Reshaping a nanobody against a radical SAM protein

The surface this nanobody covers is built mostly of loops, with some helix and strand, and is rich in aromatic side chains. It belongs to a radical SAM protein from an unclassified member of Candidatus Margulisiibacteriota.

Target sequence: MNTIAYIIKNNLYLNITNSCSNDCTFCIRQKPHAFNDEFELWLDHEPSEVEILTSIKQPETFDEIVFCGYGEPLTRLAMVKSVAKYLKNKGCMIRVDTNGTSNLIHKKNIVPELVGLVDTVSISLNAHNAELYSELCCPKFGIKTFEEVLKFARLCKKLLPRTQLTVVEFPKVDIPACQKIADDIGVTLKIRRYYEEDYAGFK

Starting nanobody: QVQLQESGGGLVQAGGSLRLSCAASGSLSGFNIVGWYRQAPGKQRELVAVIVNRVIEYADSVKGRFTISRDNAKNTVYLQMDSLRPEDTAVYYCNAGNLFLPFLNYWGQGTQVTVSS

All structures and binding changes here are computed predictions, not observations. Numbering runs sequentially along each chain. Each step alters the parent, the best binder so far, and only improvements carry forward. Substitutions are always the binder's, and the residues they touch are the target's.

1. Binder I33 in CDR1 touches target F170 and Y194, R54 in CDR2 touches C138, and L101 in CDR3 touches G69. Is I33L+R54L+L101D beneficial, detrimental or neutral? Result: detrimental, by prediction. No reliable pose emerges, though burying a charge at 101 may be costly.

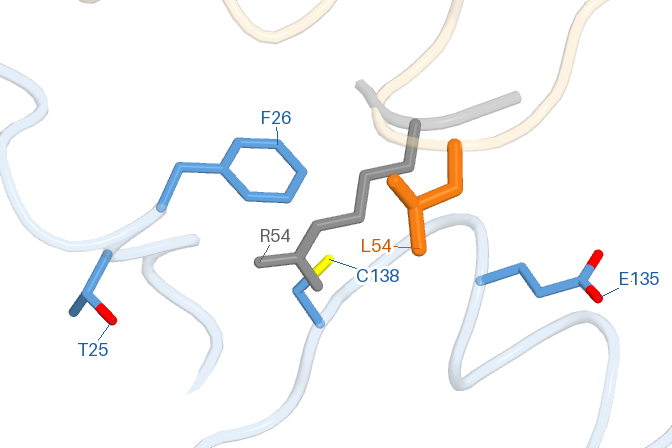
R54L near target F26, E135 and C138, with the old side chain gray, the new orange and the target's residues blue. The close-ups each come from a single predicted structure, whose polar contacts are dashed; the text counts only contacts that most of the models share.

2. Binder I33 and N105 both rest against target Y194. How would a version with I33Y+N105T compare? Result: lower predicted affinity than the parent. Its placement is too uncertain for contacts to explain why.

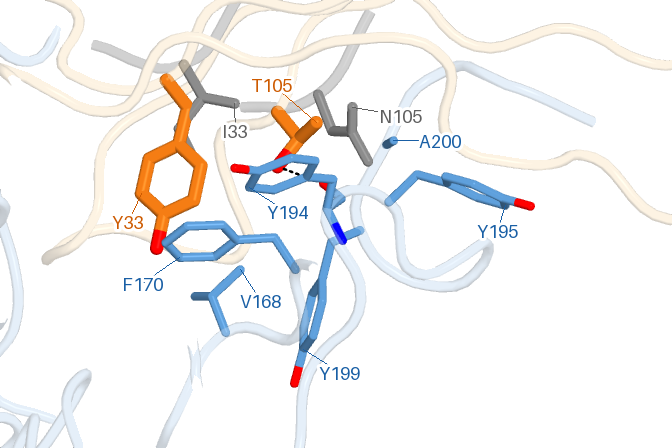
I33Y+N105T near target F170, Y194 and Y195.

3. Binder R54 meets target C138, while F103 lies against Y6, I8, L41 and Y199. What does R54K+F103S do to binding? Result: predicted strength is about the same. Lysine keeps the C138 contact, while serine only grazes Y6 and I8, so the large ring appears dispensable here.

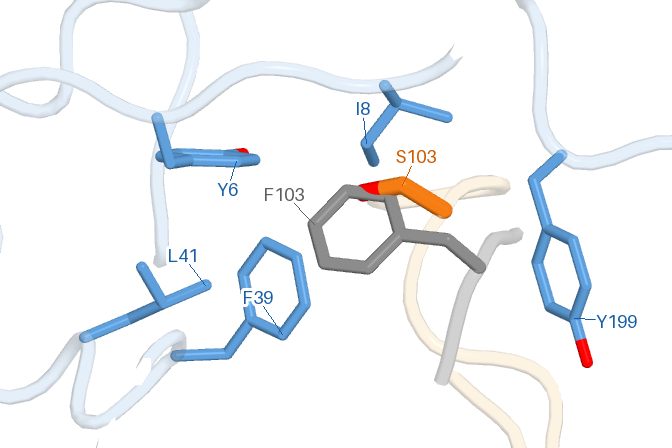
F103S near target Y6, I8, L41 and Y199.

4. Binder V55 touches target E135 and L136, and L101 touches G69. Binder L99 contacts N126 and V168, and its backbone hydrogen-bonds to R192. Which label fits V55T+L99A+L101I? Result: strongly detrimental in the model, with no dependable pose. Shortening L99 may remove useful nonpolar packing, but its effect is not isolated.

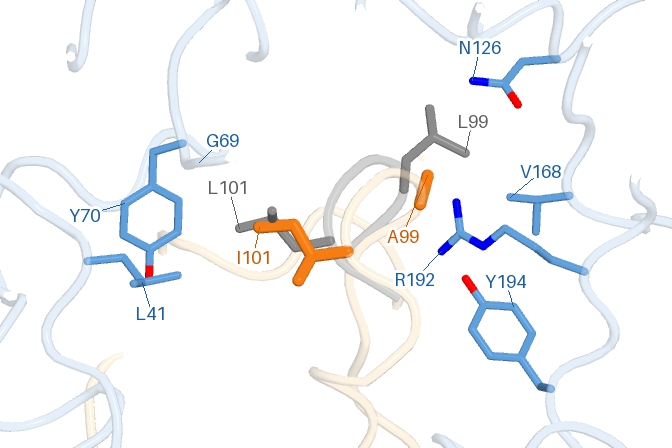
L99A+L101I laid onto the parent's pose, near target G69, N126, V168 and R192.

5. In CDR2, V50 touches target F170, and E57 touches P171 and K172. How would affinity change with V50I+E57S? Result: it is predicted to rise, and this becomes the parent. I50 still meets F170, while S57 keeps only P171. These contacts do not explain the gain.

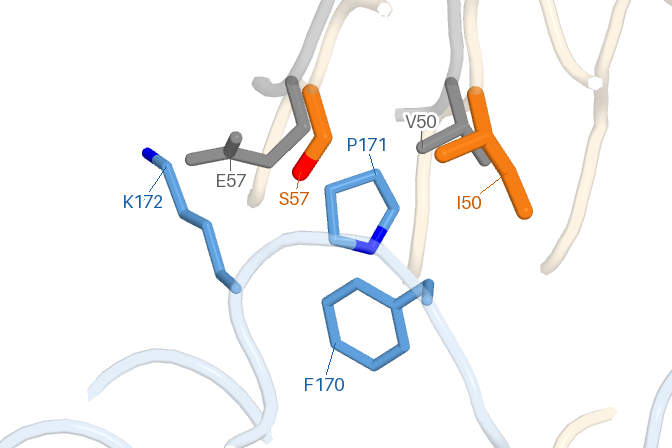
V50I+E57S near target F170, P171 and K172.

6. Binder G30 in CDR1 grazes target P32, H33 and Y70. S57 meets P171, L101 meets G69 and Y70, and N105 meets Y194. What is the impact of G30D+S57R+L101G+N105I? Result: computed binding strength falls sharply. No trustworthy pose emerges, but arginine near target K172 or lost leucine packing could contribute.

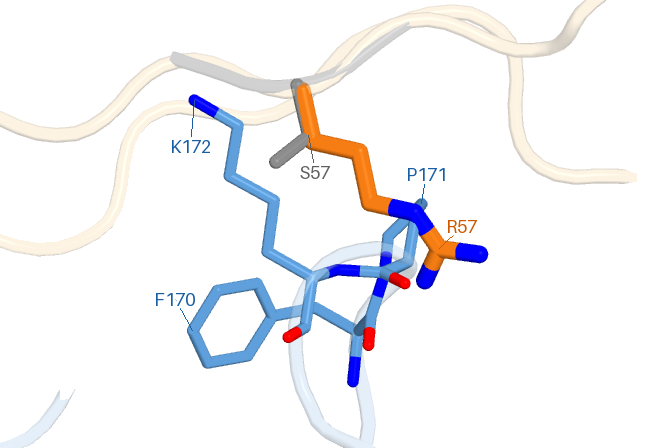
S57R laid onto the parent's pose, near target F170, P171 and K172.

7. Binder G30 and L104 both brush target Y70, I33 touches Y194, and F103 sits among Y6, I8, F39, L41 and F202. Does G30S+I33V+F103P+L104Y help, hurt or neither? Result: it is predicted to hurt greatly. S30 meets P32, V33 keeps Y194, P103 touches I8 and Y199, and Y104 reaches F35. The binder shifts, and its N98 and L99 lose backbone hydrogen bonds to R192. Since serine is tolerated at 103, proline's rigid backbone is a likelier problem than the missing ring, though the other substitutions may matter.

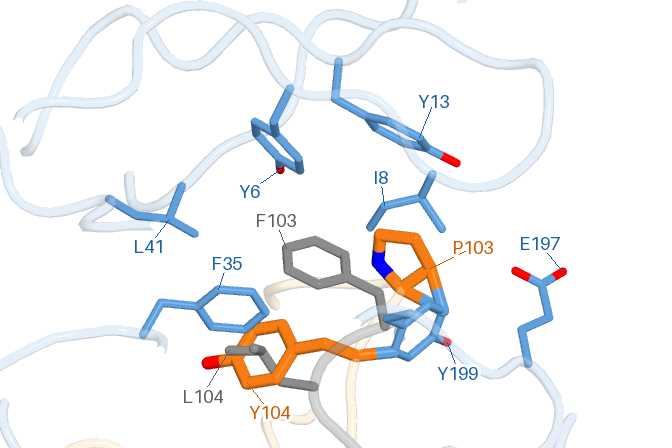
F103P+L104Y near target I8, F35 and Y199.

8. Binder L101 lies against target G69 and Y70, and P102 against R192. How would L101P+P102K compare with the parent? Result: far lower predicted affinity, without a reliable pose. Moving the proline may distort CDR3, and lysine may be repelled by R192.

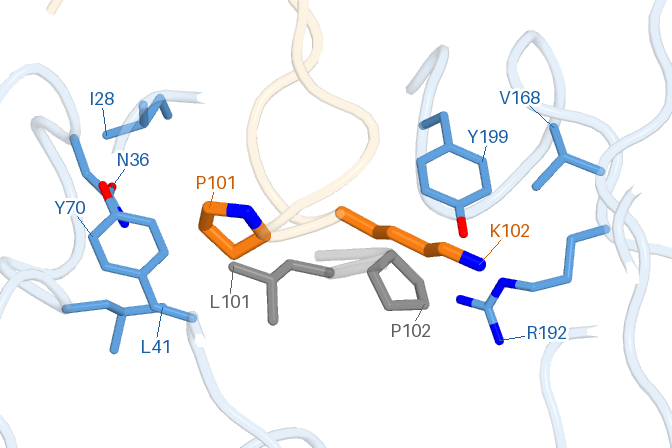
L101P+P102K near target L41, Y70 and R192.

9. Binder G30 skims target P32, H33 and Y70. In CDR3, N95 grazes Y194 and N105 rests on it. What does G30R+N95T+N105Q do? Result: predicted binding strength increases, giving a new parent. R30 lies against P32, forms a salt bridge with E40 and hydrogen-bonds to Y70. T95 hydrogen-bonds to Y194, and Q105 to its backbone. Together these bonds plausibly outweigh the two to R192 that are lost as the binder shifts.

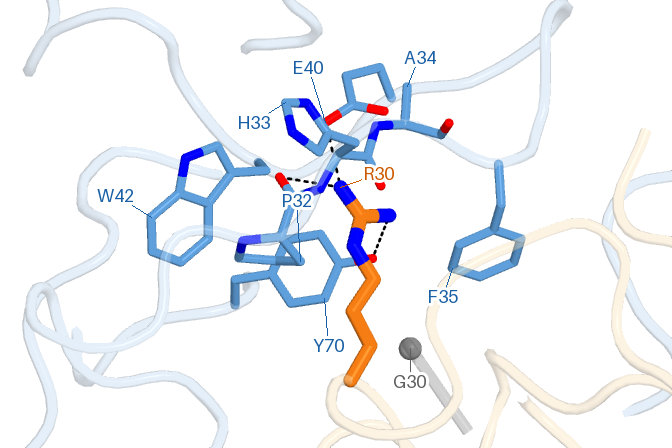
G30R near target P32, E40 and Y70.

10. Binder S29 in CDR1 brushes target T25. N53 in CDR2 touches L136 and C138 and hydrogen-bonds to the L136 backbone. Is S29D+N53G beneficial, detrimental or neutral? Result: about neutral in the model. The binder moves, D29 meets Q30, and G53 only skims E135 and L136. Gains and losses may cancel.

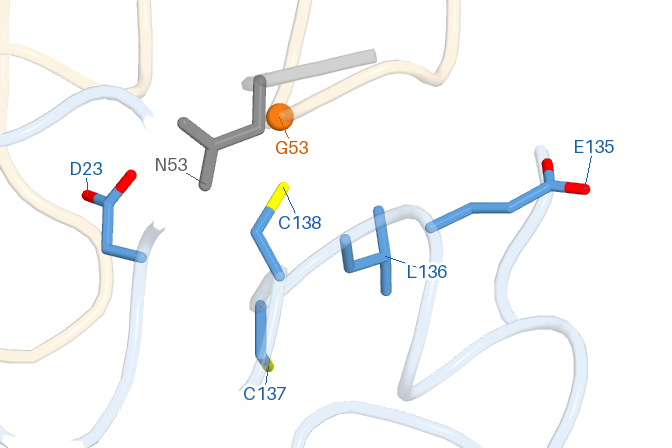
N53G near target E135, L136 and C138.

11. Binder S29 grazes target T25, and F31 grazes F26. L104 contacts Y70 and F202, and Y106 contacts F35. How would S29Y+F31D+L104K+Y106H fare? Result: lower predicted affinity. In a shifted pose, Y29 meets T25, Q30 and P32, and K104 forms a salt bridge with D37, but D31 and H106 make little contact. Replacing three hydrophobic side chains with polar ones may cost more than the new contacts repay.

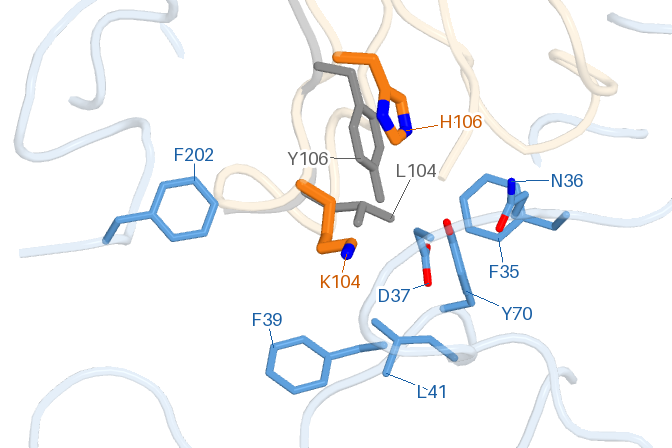
L104K+Y106H near target F35, D37, L41 and Y70.

12. Binder S29 still brushes target T25, N53 holds L136 and C138, and N98 in CDR3 touches F26. What is the impact of S29D+N53G+N98H? Result: computed binding strength is essentially unaffected. The pose moves, D29 and G53 make only light contact, and H98 meets Y70, perhaps an even trade of aromatic partners.

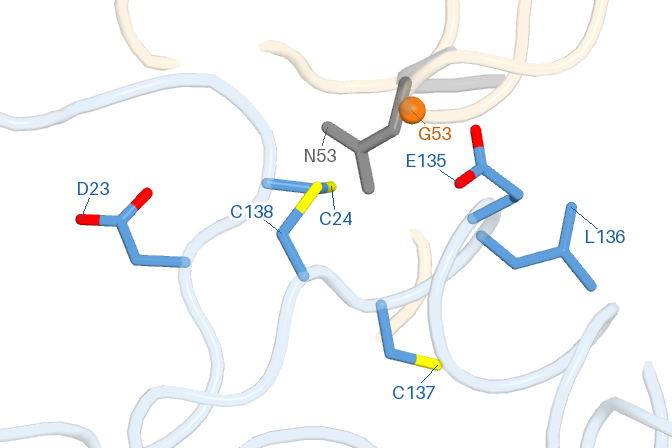
N53G near target C24, E135 and L136.

13. Binder S29 and N53 have those same partners, I50 touches target F170, and the I56 backbone hydrogen-bonds to K172. Which label fits S29D+I50V+N53G+I56N? Result: beneficial by prediction, and it becomes the parent. V50 and N56 preserve their predecessors' contacts, while D29 and G53 hardly touch the target. The binder resettles, bringing its L47 against F170 and its L101 against L41. Comparison with step 10 points to I50V, I56N or both, perhaps through this repositioning.

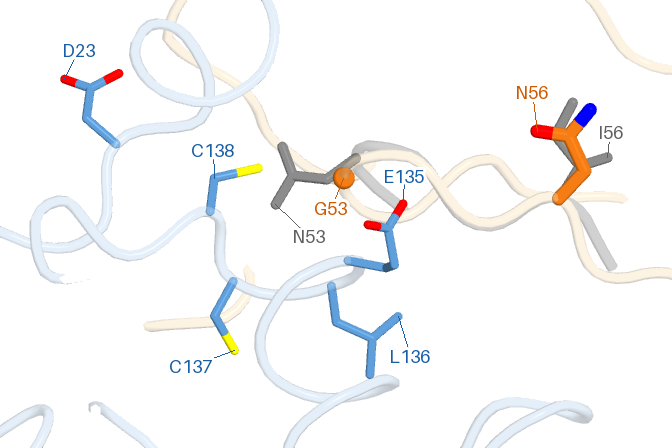
N53G+I56N with target E135, L136 and C138.

14. Binder G53 skims target E135, L136 and C138, while F103 contacts Y6, I8, Y13 and Y199. How would G53M+F103I compare? Result: far lower predicted affinity. M53 reaches C24 and L136, but I103 keeps only I8. The binder shifts, and its R54 loses a salt bridge and a backbone hydrogen bond to E135. Methionine may displace CDR2, although its share cannot be separated.

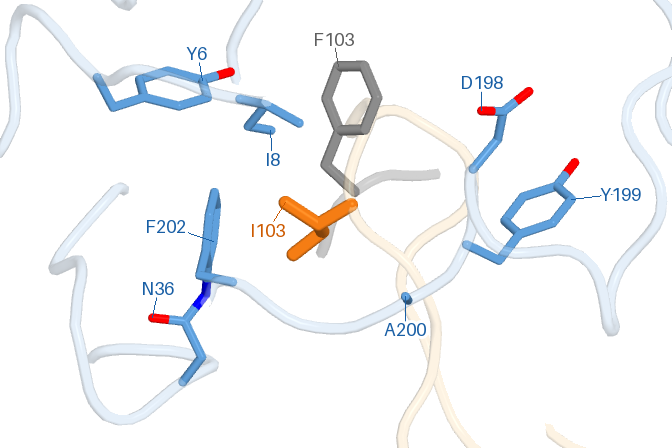
F103I near target Y6, I8 and Y199.

15. In CDR3, G97 grazes target Y194 and P102 rests on R192. What does G97W+P102Y do? Result: predicted binding strength drops steeply. W97 contacts V168, F170 and Y194, and Y102 hydrogen-bonds to R192 and touches Y199. Yet binder T95 and A96 lose their hydrogen bonds to Y194, and L47 leaves F170. The added bulk probably disrupts an existing fit.

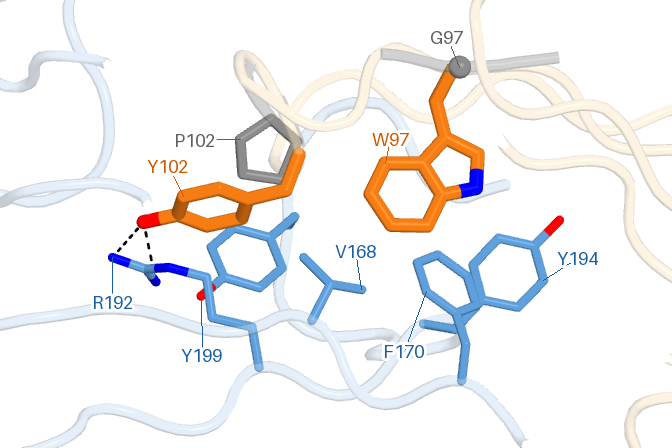
G97W+P102Y near target F170, R192 and Y194.

The best design is that of step 13, predicted to be far better than the start, with a confidently modelled interface. It carries S29D+G30R+N53G+I56N+E57S+N95T+N105Q, with position 50 back to valine.

Final sequence: QVQLQESGGGLVQAGGSLRLSCAASGSLDRFNIVGWYRQAPGKQRELVAVIVGRVNSYADSVKGRFTISRDNAKNTVYLQMDSLRPEDTAVYYCTAGNLFLPFLQYWGQGTQVTVSS

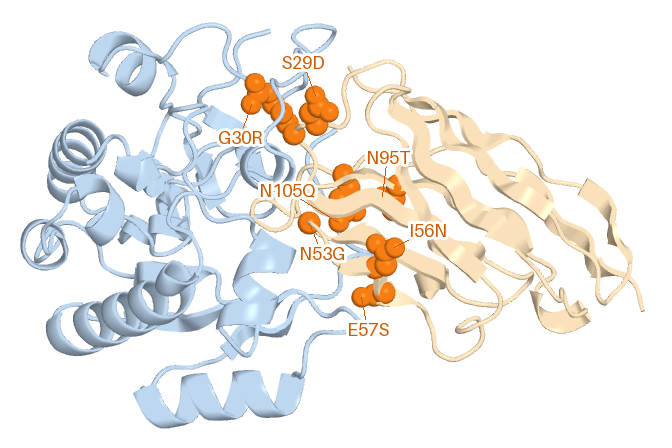
The final complex, with the target pale blue, the binder pale orange and side chains that differ from the start as orange spheres.

What, then, does this target want? The predictions favor hydrophobic binder residues at 33, 47, 50 and 52 around target F170, and a nonpolar CDR3 stretch from L99 to P102. They favor hydrogen-bonding side chains at 95 and 105 beside target Y194, together with arginine at 30 against P32 and Y70, although these three are tested only as a group. Binder R54 supplies a salt bridge to target E135, while neighboring position 53 can be as small as glycine.

The predictions disfavor combinations that replace binder L101, add or move prolines in CDR3, crowd positions 97 and 102 with large rings, or make 31, 104 and 106 polar. They also disfavor methionine at 53 paired with isoleucine at 103. New contacts appear worthwhile only when they outweigh those they displace.